# Substitutions in a minibinder against a MutT/nudix family protein

The starting design was an 82-residue minibinder that lay against a MutT/nudix family protein from Bacillota, using its N-terminal loop and first two helices. All structures and binding changes here were computed, not observed.

Target sequence: MGYIMDLRKELPNPHRQLIMCSAGIIIIDKKGRVLLQKRTDNNKWGLPGGSLELGESFEEAAIREAYEEVGLKVKSLSLFNVYSGKECYNKYPNGDEIYNASSIFISNDYEGEVVLDGEESADAVFFNKIDIPPLEEVNPPDRIVIKDIIEKLNIEKYI

Starting binder sequence: YYDYYLSPEERVERRLRHLARRMVASGEDPGGESAAAELFRYRLARLRRFLASGDSSPEIARAMRRLLARLRRRFPAYFAAQ

The predicted pose of the binder on its target:
């Protein structure tokens, strides 16, 4: 059972709205392609990333999730953008409501090749910016980030 | 789903269990030099740190210990060298 879900058991109102912190990462290869993974839970594309663990910085969580989800060892990264507020609302199937505060990083400095175990990610693909799947095929929390990648990311800075 | 519904301990147990199944099927050993073997060792170290902390619920702690016992049976050469 998840950390937040365990805390909810001790709340007077276990379904009250809460804030959760997470980190994600835009991984760019030498051809300027962006790594997305296809999630097993909803069959949608998204960035590698996830919730902070106790004591982690945002950078540490991004590096850990890149390695745990897609097997890539990120050597250096920089902040792409921070996402919070009303647009970062999520309602889960059990009725729980969360506002997610997330830091999204970017890196072209990593080692290894993609390794998937098939448990949380069914596929991982480096997409040219013009080939990124349409937003309805993107995991809803990742849509705001994907819009920014398409509209704002200068790929030439990272090749 | 996974980052909300599952604790860090539950995620590492699931990820290590699935990776181990894949490695058995491929004939890879955790002591090897493959990317999968390295990731196995990383996830195992994380699982051991969670067990040592004493902070996990009894239920997930039992699941992590059951996984360790299974891994010792599946990869006896690796665990014998530890």
């Amino acid at each position: 059972m998840g950390y937040i879900m365990d805390l909810r058991k001790e709340l007077p109102n276990p379904h009250r709205q809460l804030i959760m912190c997470s980190a994600g990462i835009i991984i760019i290869d030498k051809k300027g392609r962006v790594l997305l993974q296809k999630r097993t839970d909803n069959n949608k594309w998204g960035l590698p990333g996830g919730s902070l663990e106790l004591g982690e910085s945002f950078e540490e969580a991004a590096i850990r999730e890149a390695y745990e989800e897609v097997g890539l060892k990120v050597k250096s990264l920089s902040l792409f953008n921070v996402y919070s507020g009303k647009e970062c609302y999520n309602k889960y199937p059990n009725g729980d409501e969360i506002y997610n505060a997330s830091s999204i990083f970017i890196s072209n400095d990593y080692e290894g090749e993609v390794v998937l175990d098939g448990e949380e990610s069914a596929d991982a693909v480096f997409f040219n910016k013009i080939d990124i799947p349409p937003l309805e095929e993107v995991n809803p929390p990742d849509r705001i980030v994907i819009k920014d990648i398409i509209e704002k990311l200068n790929i030439e800075k990272y090749i | 789903y996974y980052d909300y519904y599952l604790s860090p301990e539950e995620r590492v147990e699931r990820r290590l269990r699935h990776l181990a199944r894949r490695m058995v099927a491929s004939g890879e050993d955790p002591g090897g030099e493959s990317a999968a073997a390295e990731l196995f060792r990383y996830r195992l170290a994380r699982l051991r740190r969670f067990l040592a902390s004493g902070d996990s619920s009894p239920e997930i702690a039992r699941a992590m210990r059951r996984l360790l016992a299974r891994l010792r049976r599946r990869f006896p050469a690796y665990f014998a060298a530890q």

In the binder's loop, Tyr4 nestled among target Ile4, Met5, Met20, Tyr92 and Ile98, with Tyr5 alongside. From the first helix, binder Arg11 and Arg15 formed salt bridges with target Glu65, Glu69 and Glu120, while Arg14 paired with target Glu119. The second helix covered target Tyr67 and Glu68. Each mutant was made from the current lead, initially this design.

## Pro8→Ile and Glu38→Asp

Pro8→Ile with Glu38→Asp gave a predicted loss in binding. In the first helix, Ile8 rested against target Glu53 as proline had, and in the second, the shorter Asp38 kept the salt bridge to target Lys73. Binder Arg43 lost its bridge to target Asp117, which may have contributed, but the substituted sites offered no clear explanation.

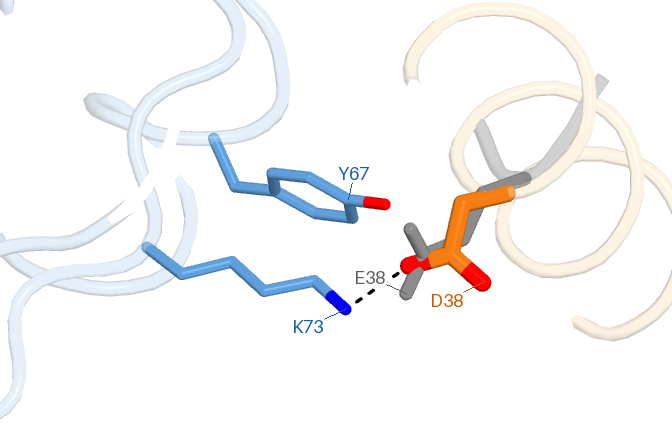
Glu38→Asp, with the old side chain in gray, the new one in orange, and target Tyr67 and Lys73 in blue. Dashes in these pictures mark polar contacts in a single prediction; some don't hold up in repeat predictions, and the text doesn't count them.

## Tyr1→Ser

The Tyr1→Ser mutant was expected to be a stronger binder and became the current lead. The terminal tyrosine had leaned on target Asp41 and hydrogen-bonded to it through the backbone, whereas serine only grazed target Arg39, Pro141 and nearby residues. Binder Tyr2 also let go of target Thr40 and Asp41. A small polar residue may be easier to accommodate here, though the contacts did not explain the gain.

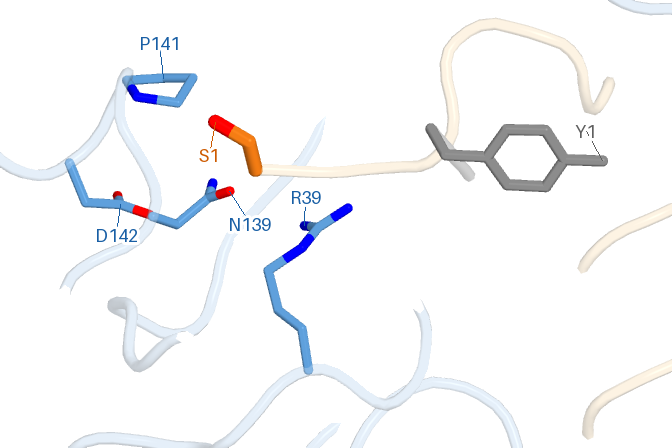
Tyr1→Ser near target Arg39, Asn139, Pro141 and Asp142, with the old binder overlaid on the new pose.

## Arg14→Lys, Ala35→Gly and Arg43→Leu

Predicted binding was essentially unchanged by Arg14→Lys, Ala35→Gly and Arg43→Leu, and they were not kept. Lys14 lost arginine's salt bridge to target Glu119, while position 35 still only brushed target Val115. In the second helix, Leu43 lay against target Glu68, replacing a hydrogen bond to that residue's backbone and a bridge to target Asp117. Why these polar losses carried no net cost was unclear.

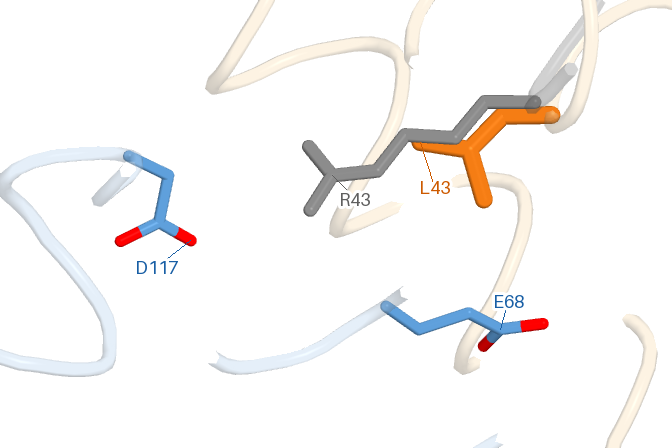
Arg43→Leu beside target Glu68 and Asp117.

## Tyr2→Trp, Ser7→Val and Arg43→Pro

Together, Tyr2→Trp, Ser7→Val and Arg43→Pro were predicted to be severely damaging. The mutant could not be placed reliably, so its contacts were unknown. In the lead's loop, Tyr2 had touched target Gly49, Gly50 and Glu120, while Ser7 hardly reached the target. Proline could have disrupted the second helix, or tryptophan crowded the loop, but neither was tested alone.

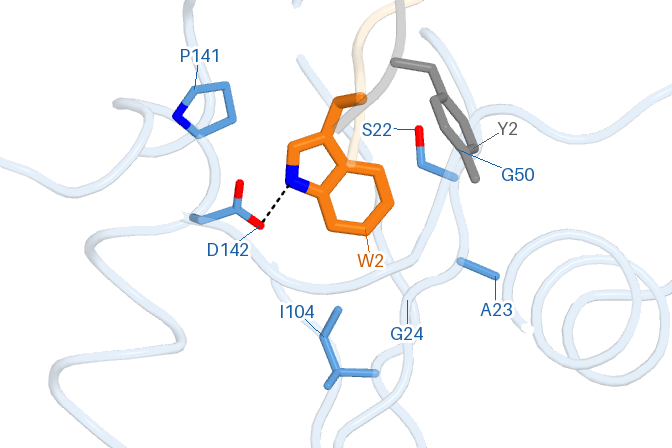
Tyr2→Trp among target residues including Gly50, Ile104 and Pro141.

## Ser1→Tyr, Tyr5→Asp and Glu38→Val

A large predicted loss followed Ser1→Tyr, Tyr5→Asp and Glu38→Val, and no dependable binding geometry emerged. The first substitution undid the earlier favorable change. Aspartate put a charge where an aromatic ring had met target Met5, Tyr92 and Asn94, and valine could not form glutamate's salt bridge to target Lys73. Any of the three might have contributed.

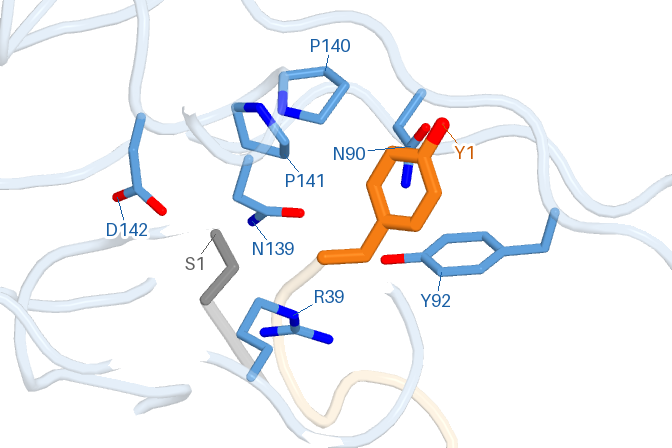
Ser1→Tyr near target Arg39, Tyr92 and Pro141, with the mutant overlaid on the earlier pose.

## Arg14→Lys

With Arg14→Lys alone, the design was predicted to bind more weakly. Arginine had lain along target Glu119 and paired with its charge, but lysine found no lasting partner. Binder Arg11 also lost its bridge to target Glu120, and binder His18 its hydrogen bond to target Glu119. Arginine's reach and broad guanidinium group probably mattered beyond charge, which suggests that the accompanying substitutions had offset this cost in the earlier triple mutant.

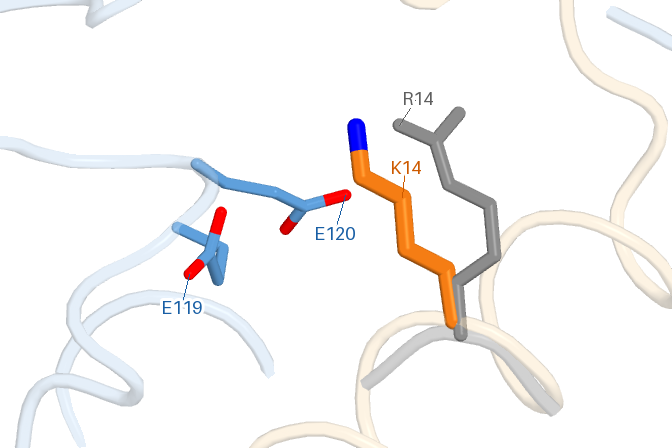
Arg14→Lys beside target Glu119 and Glu120.

## Arg14→Trp, Arg22→Phe and Arg46→Trp

The mutant carrying Arg14→Trp, Arg22→Phe and Arg46→Trp was expected to be a far weaker binder, and its placement was uncertain. Previously, Arg14 had paired with target Glu119, Arg22 had hydrogen-bonded to the backbone of target Leu116, and Arg46 had bridged target Glu53 and Glu68. Bulky, uncharged rings on both helices presumably suited this acidic surface poorly.

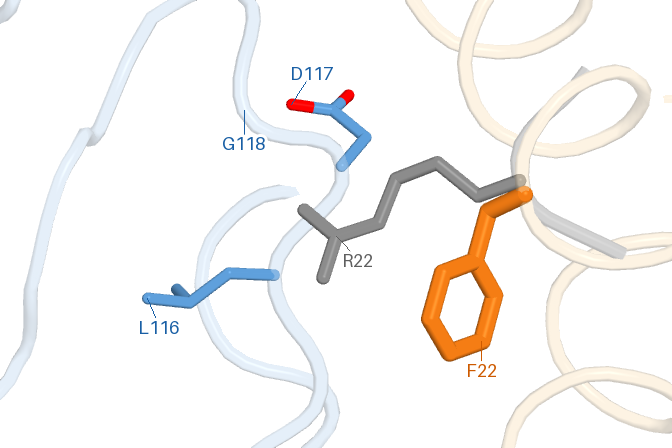
Arg22→Phe near target Leu116, Asp117 and Gly118, with the mutant overlaid on the earlier pose.

## Leu6→Thr, Glu10→Val and Arg46→Lys

Leu6→Thr, Glu10→Val and Arg46→Lys sharply reduced predicted binding. Positions 6 and 10 gave up only glancing contact with target Gly2, and Lys46 retained the bridges to target Glu53 and Glu68. The loop's contacts changed, however: despite new backbone hydrogen bonds, binder Asp3 approached the like charge of target Asp41, and binder Tyr5 left target Met5. These indirect effects may account for part of the loss.

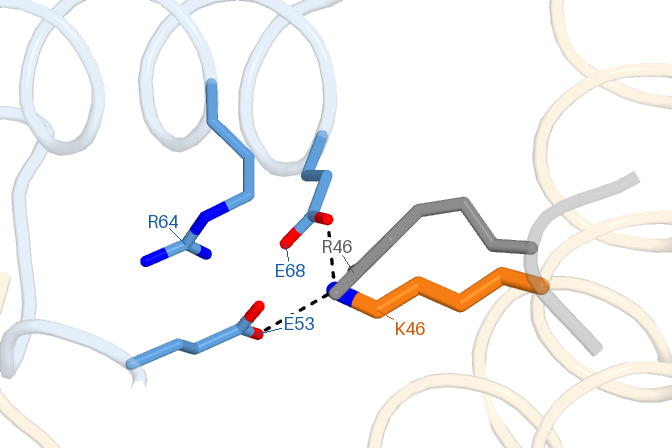
Arg46→Lys with target Glu53, Arg64 and Glu68.

## Tyr2→Met and Tyr5→Leu

Pairing Tyr2→Met with Tyr5→Leu was predicted to be damaging. Met2 stayed against target Glu120 but lost target Gly49 and Gly50. Leu5 merely skimmed target Asn94, no longer covering target Met5 and Tyr92. Hydrophobic character alone may not replace a broad, flat ring at position 5, although the two effects were not separated.

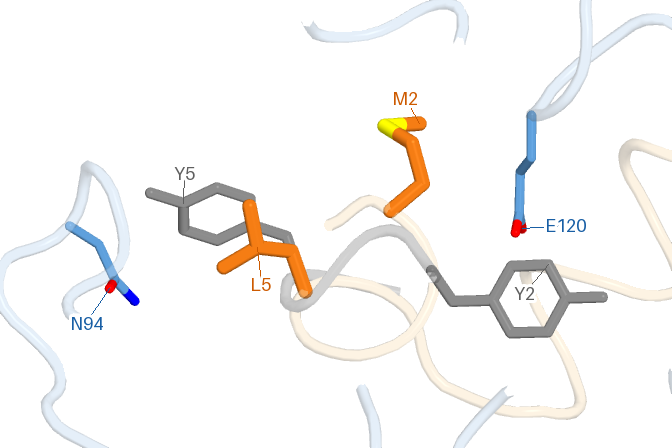
Tyr2→Met and Tyr5→Leu near target Asn94 and Glu120, with the old binder overlaid on the new pose.

## Tyr5→Leu and Arg14→Lys

Predicted binding was reduced by Tyr5→Leu with Arg14→Lys. Leucine again fell short of target Met5 and Tyr92, and lysine traded the bridge to target Glu119 for a faint touch on target Glu120. Because Arg14→Lys was unfavorable by itself, leucine's share remained uncertain.

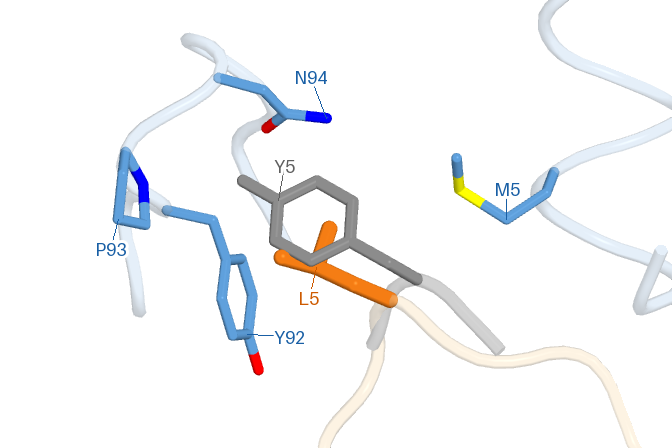
Tyr5→Leu with target Met5, Tyr92, Pro93 and Asn94.

## Leu6→Phe, His18→Arg and Leu39→Ile

Combining Leu6→Phe, His18→Arg and Leu39→Ile produced a large predicted loss. Phe6 had no persistent target contact, and Ile39 sat on target Tyr67 and Val115 as leucine had. In the first helix, Arg18 lay against target Asp117, giving up histidine's hydrogen bond to target Glu119, which also lost its packing with binder Arg14. The added charge brought no new salt bridge, but these modest changes did not explain so steep a drop.

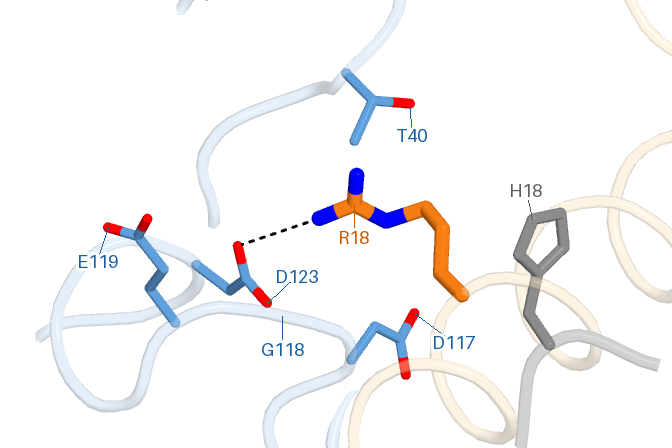
His18→Arg among target residues including Asp117, Gly118 and Glu119.

## Tyr2→Met, Glu13→Met and His18→Ala

With Tyr2→Met, Glu13→Met and His18→Ala, the mutant was predicted to bind more tightly and became the current lead. Met2 settled on target Asp41, away from tyrosine's former partners, while position 13 in the first helix remained off the interface. Ala18 touched target Asp117 in place of Glu119, so histidine's hydrogen bond appeared dispensable. Binder Asp3 gained contact with target Ser51, and binder Tyr5 a backbone hydrogen bond with target Gly2. A better-seated loop or less negative charge near an acidic target could have helped, but no single substitution could be credited.

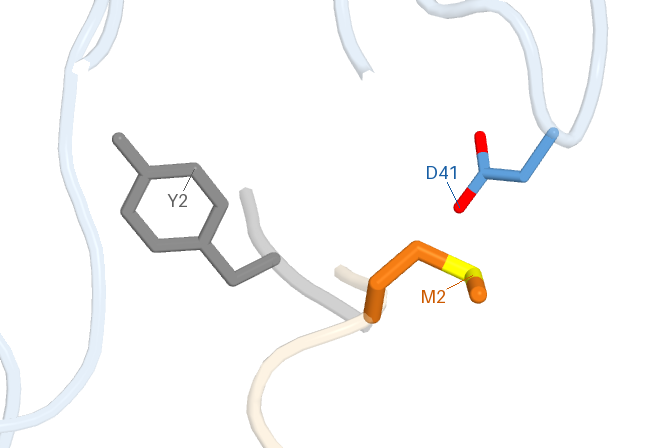
Tyr2→Met beside target Asp41, with the old binder overlaid on the new pose.

## Arg14→Asn and Glu38→Trp

Arg14→Asn with Glu38→Trp was predicted to be highly damaging. Neutral Asn14 touched target Glu119 and Glu120 without arginine's salt bridge, and Trp38 found nothing to replace the bridge to target Lys73. The binder shifted, and its Asp3 lost its hydrogen bonds to target Ser51. Removing a charge pair from each helix may have loosened the whole arrangement.

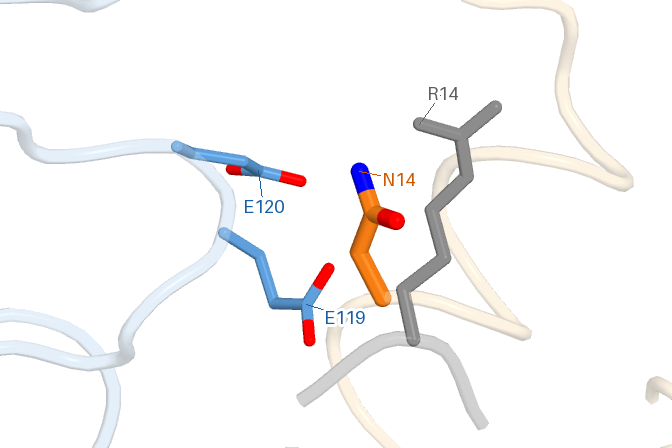
Arg14→Asn beside target Glu119 and Glu120.

## Met2→Tyr and Val12→Ala

Met2→Tyr and Val12→Ala gave a predicted gain, and both entered the current lead. Methionine had only rested on target Asp41. The restored tyrosine kept that contact, reached target Glu120, and hydrogen-bonded to target Thr40 and the backbone of target Glu119. Binder Arg43 also gained a bridge to target Glu68. Tyrosine's ring and hydroxyl offered a plausible explanation, though Ala12, like valine off the interface, may have acted by favoring the helix.

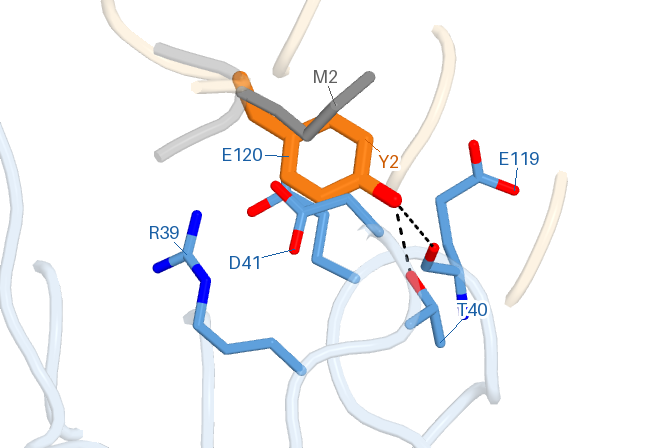
Met2→Tyr with target Arg39, Thr40, Asp41, Glu119 and Glu120.

## Tyr2→Leu, Arg11→Leu and Arg15→Lys

After Tyr2→Leu, Arg11→Leu and Arg15→Lys, the design was predicted to bind far more weakly. Leu2 retained only the contact with target Asp41. Both arginines had bridged target Glu65, Glu69 and Glu120, but Leu11 now lay against target Met1, and Lys15 paired only with target Glu120. The binder shifted, plausibly because its hold on the glutamate cluster had loosened, and new polar contacts along the first helix did not compensate.

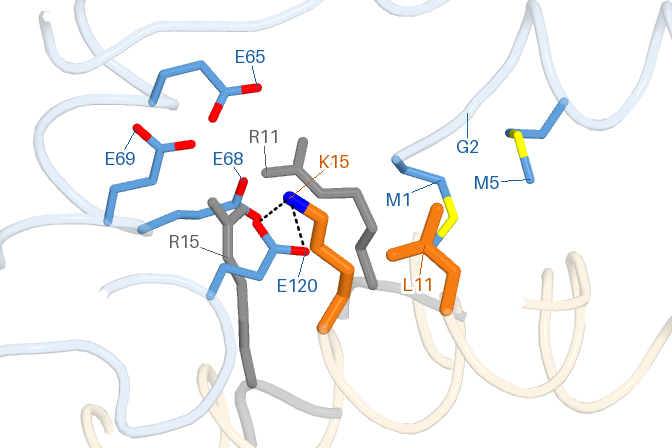
Arg15→Lys and Arg11→Leu among target residues including Met1, Glu65, Glu69 and Glu120.

## What this target wants from a binder

The best design was the lead obtained with Met2→Tyr and Val12→Ala. It differed from the start by Tyr1→Ser, Val12→Ala, Glu13→Met and His18→Ala, and was expected to be a much stronger binder.

Final binder sequence: SYDYYLSPEERAMRRLRALARRMVASGEDPGGESAAAELFRYRLARLRRFLASGDSSPEIARAMRRLLARLRRRFPAYFAAQ

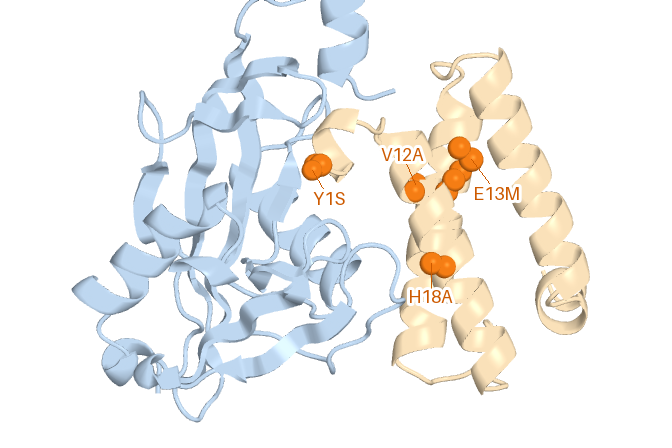
The final complex, with the target in pale blue, the binder in pale orange, and side chains that differ from the start as orange spheres.

In the binder's loop, the predictions favor serine over tyrosine at position 1, and tyrosines at 2 and 5, where they combine packing with hydrogen bonding. Binder Asp3, Tyr4 and Tyr42 also carried the modelled interface but were never varied.

Along the helices, the predictions favor arginines facing the target's acidic surface, most clearly at binder position 14 and, from combined substitutions, at 11 and 15. The best design also kept Arg22, Arg43 and Arg46, with Glu38 opposite target Lys73, while a small alanine sufficed at 18. The predictions argue against assuming that lysine can replace arginine, exchanging salt-bridging residues for bulky aromatics, or removing the ring at position 5. Proline within the second helix is probably also best avoided.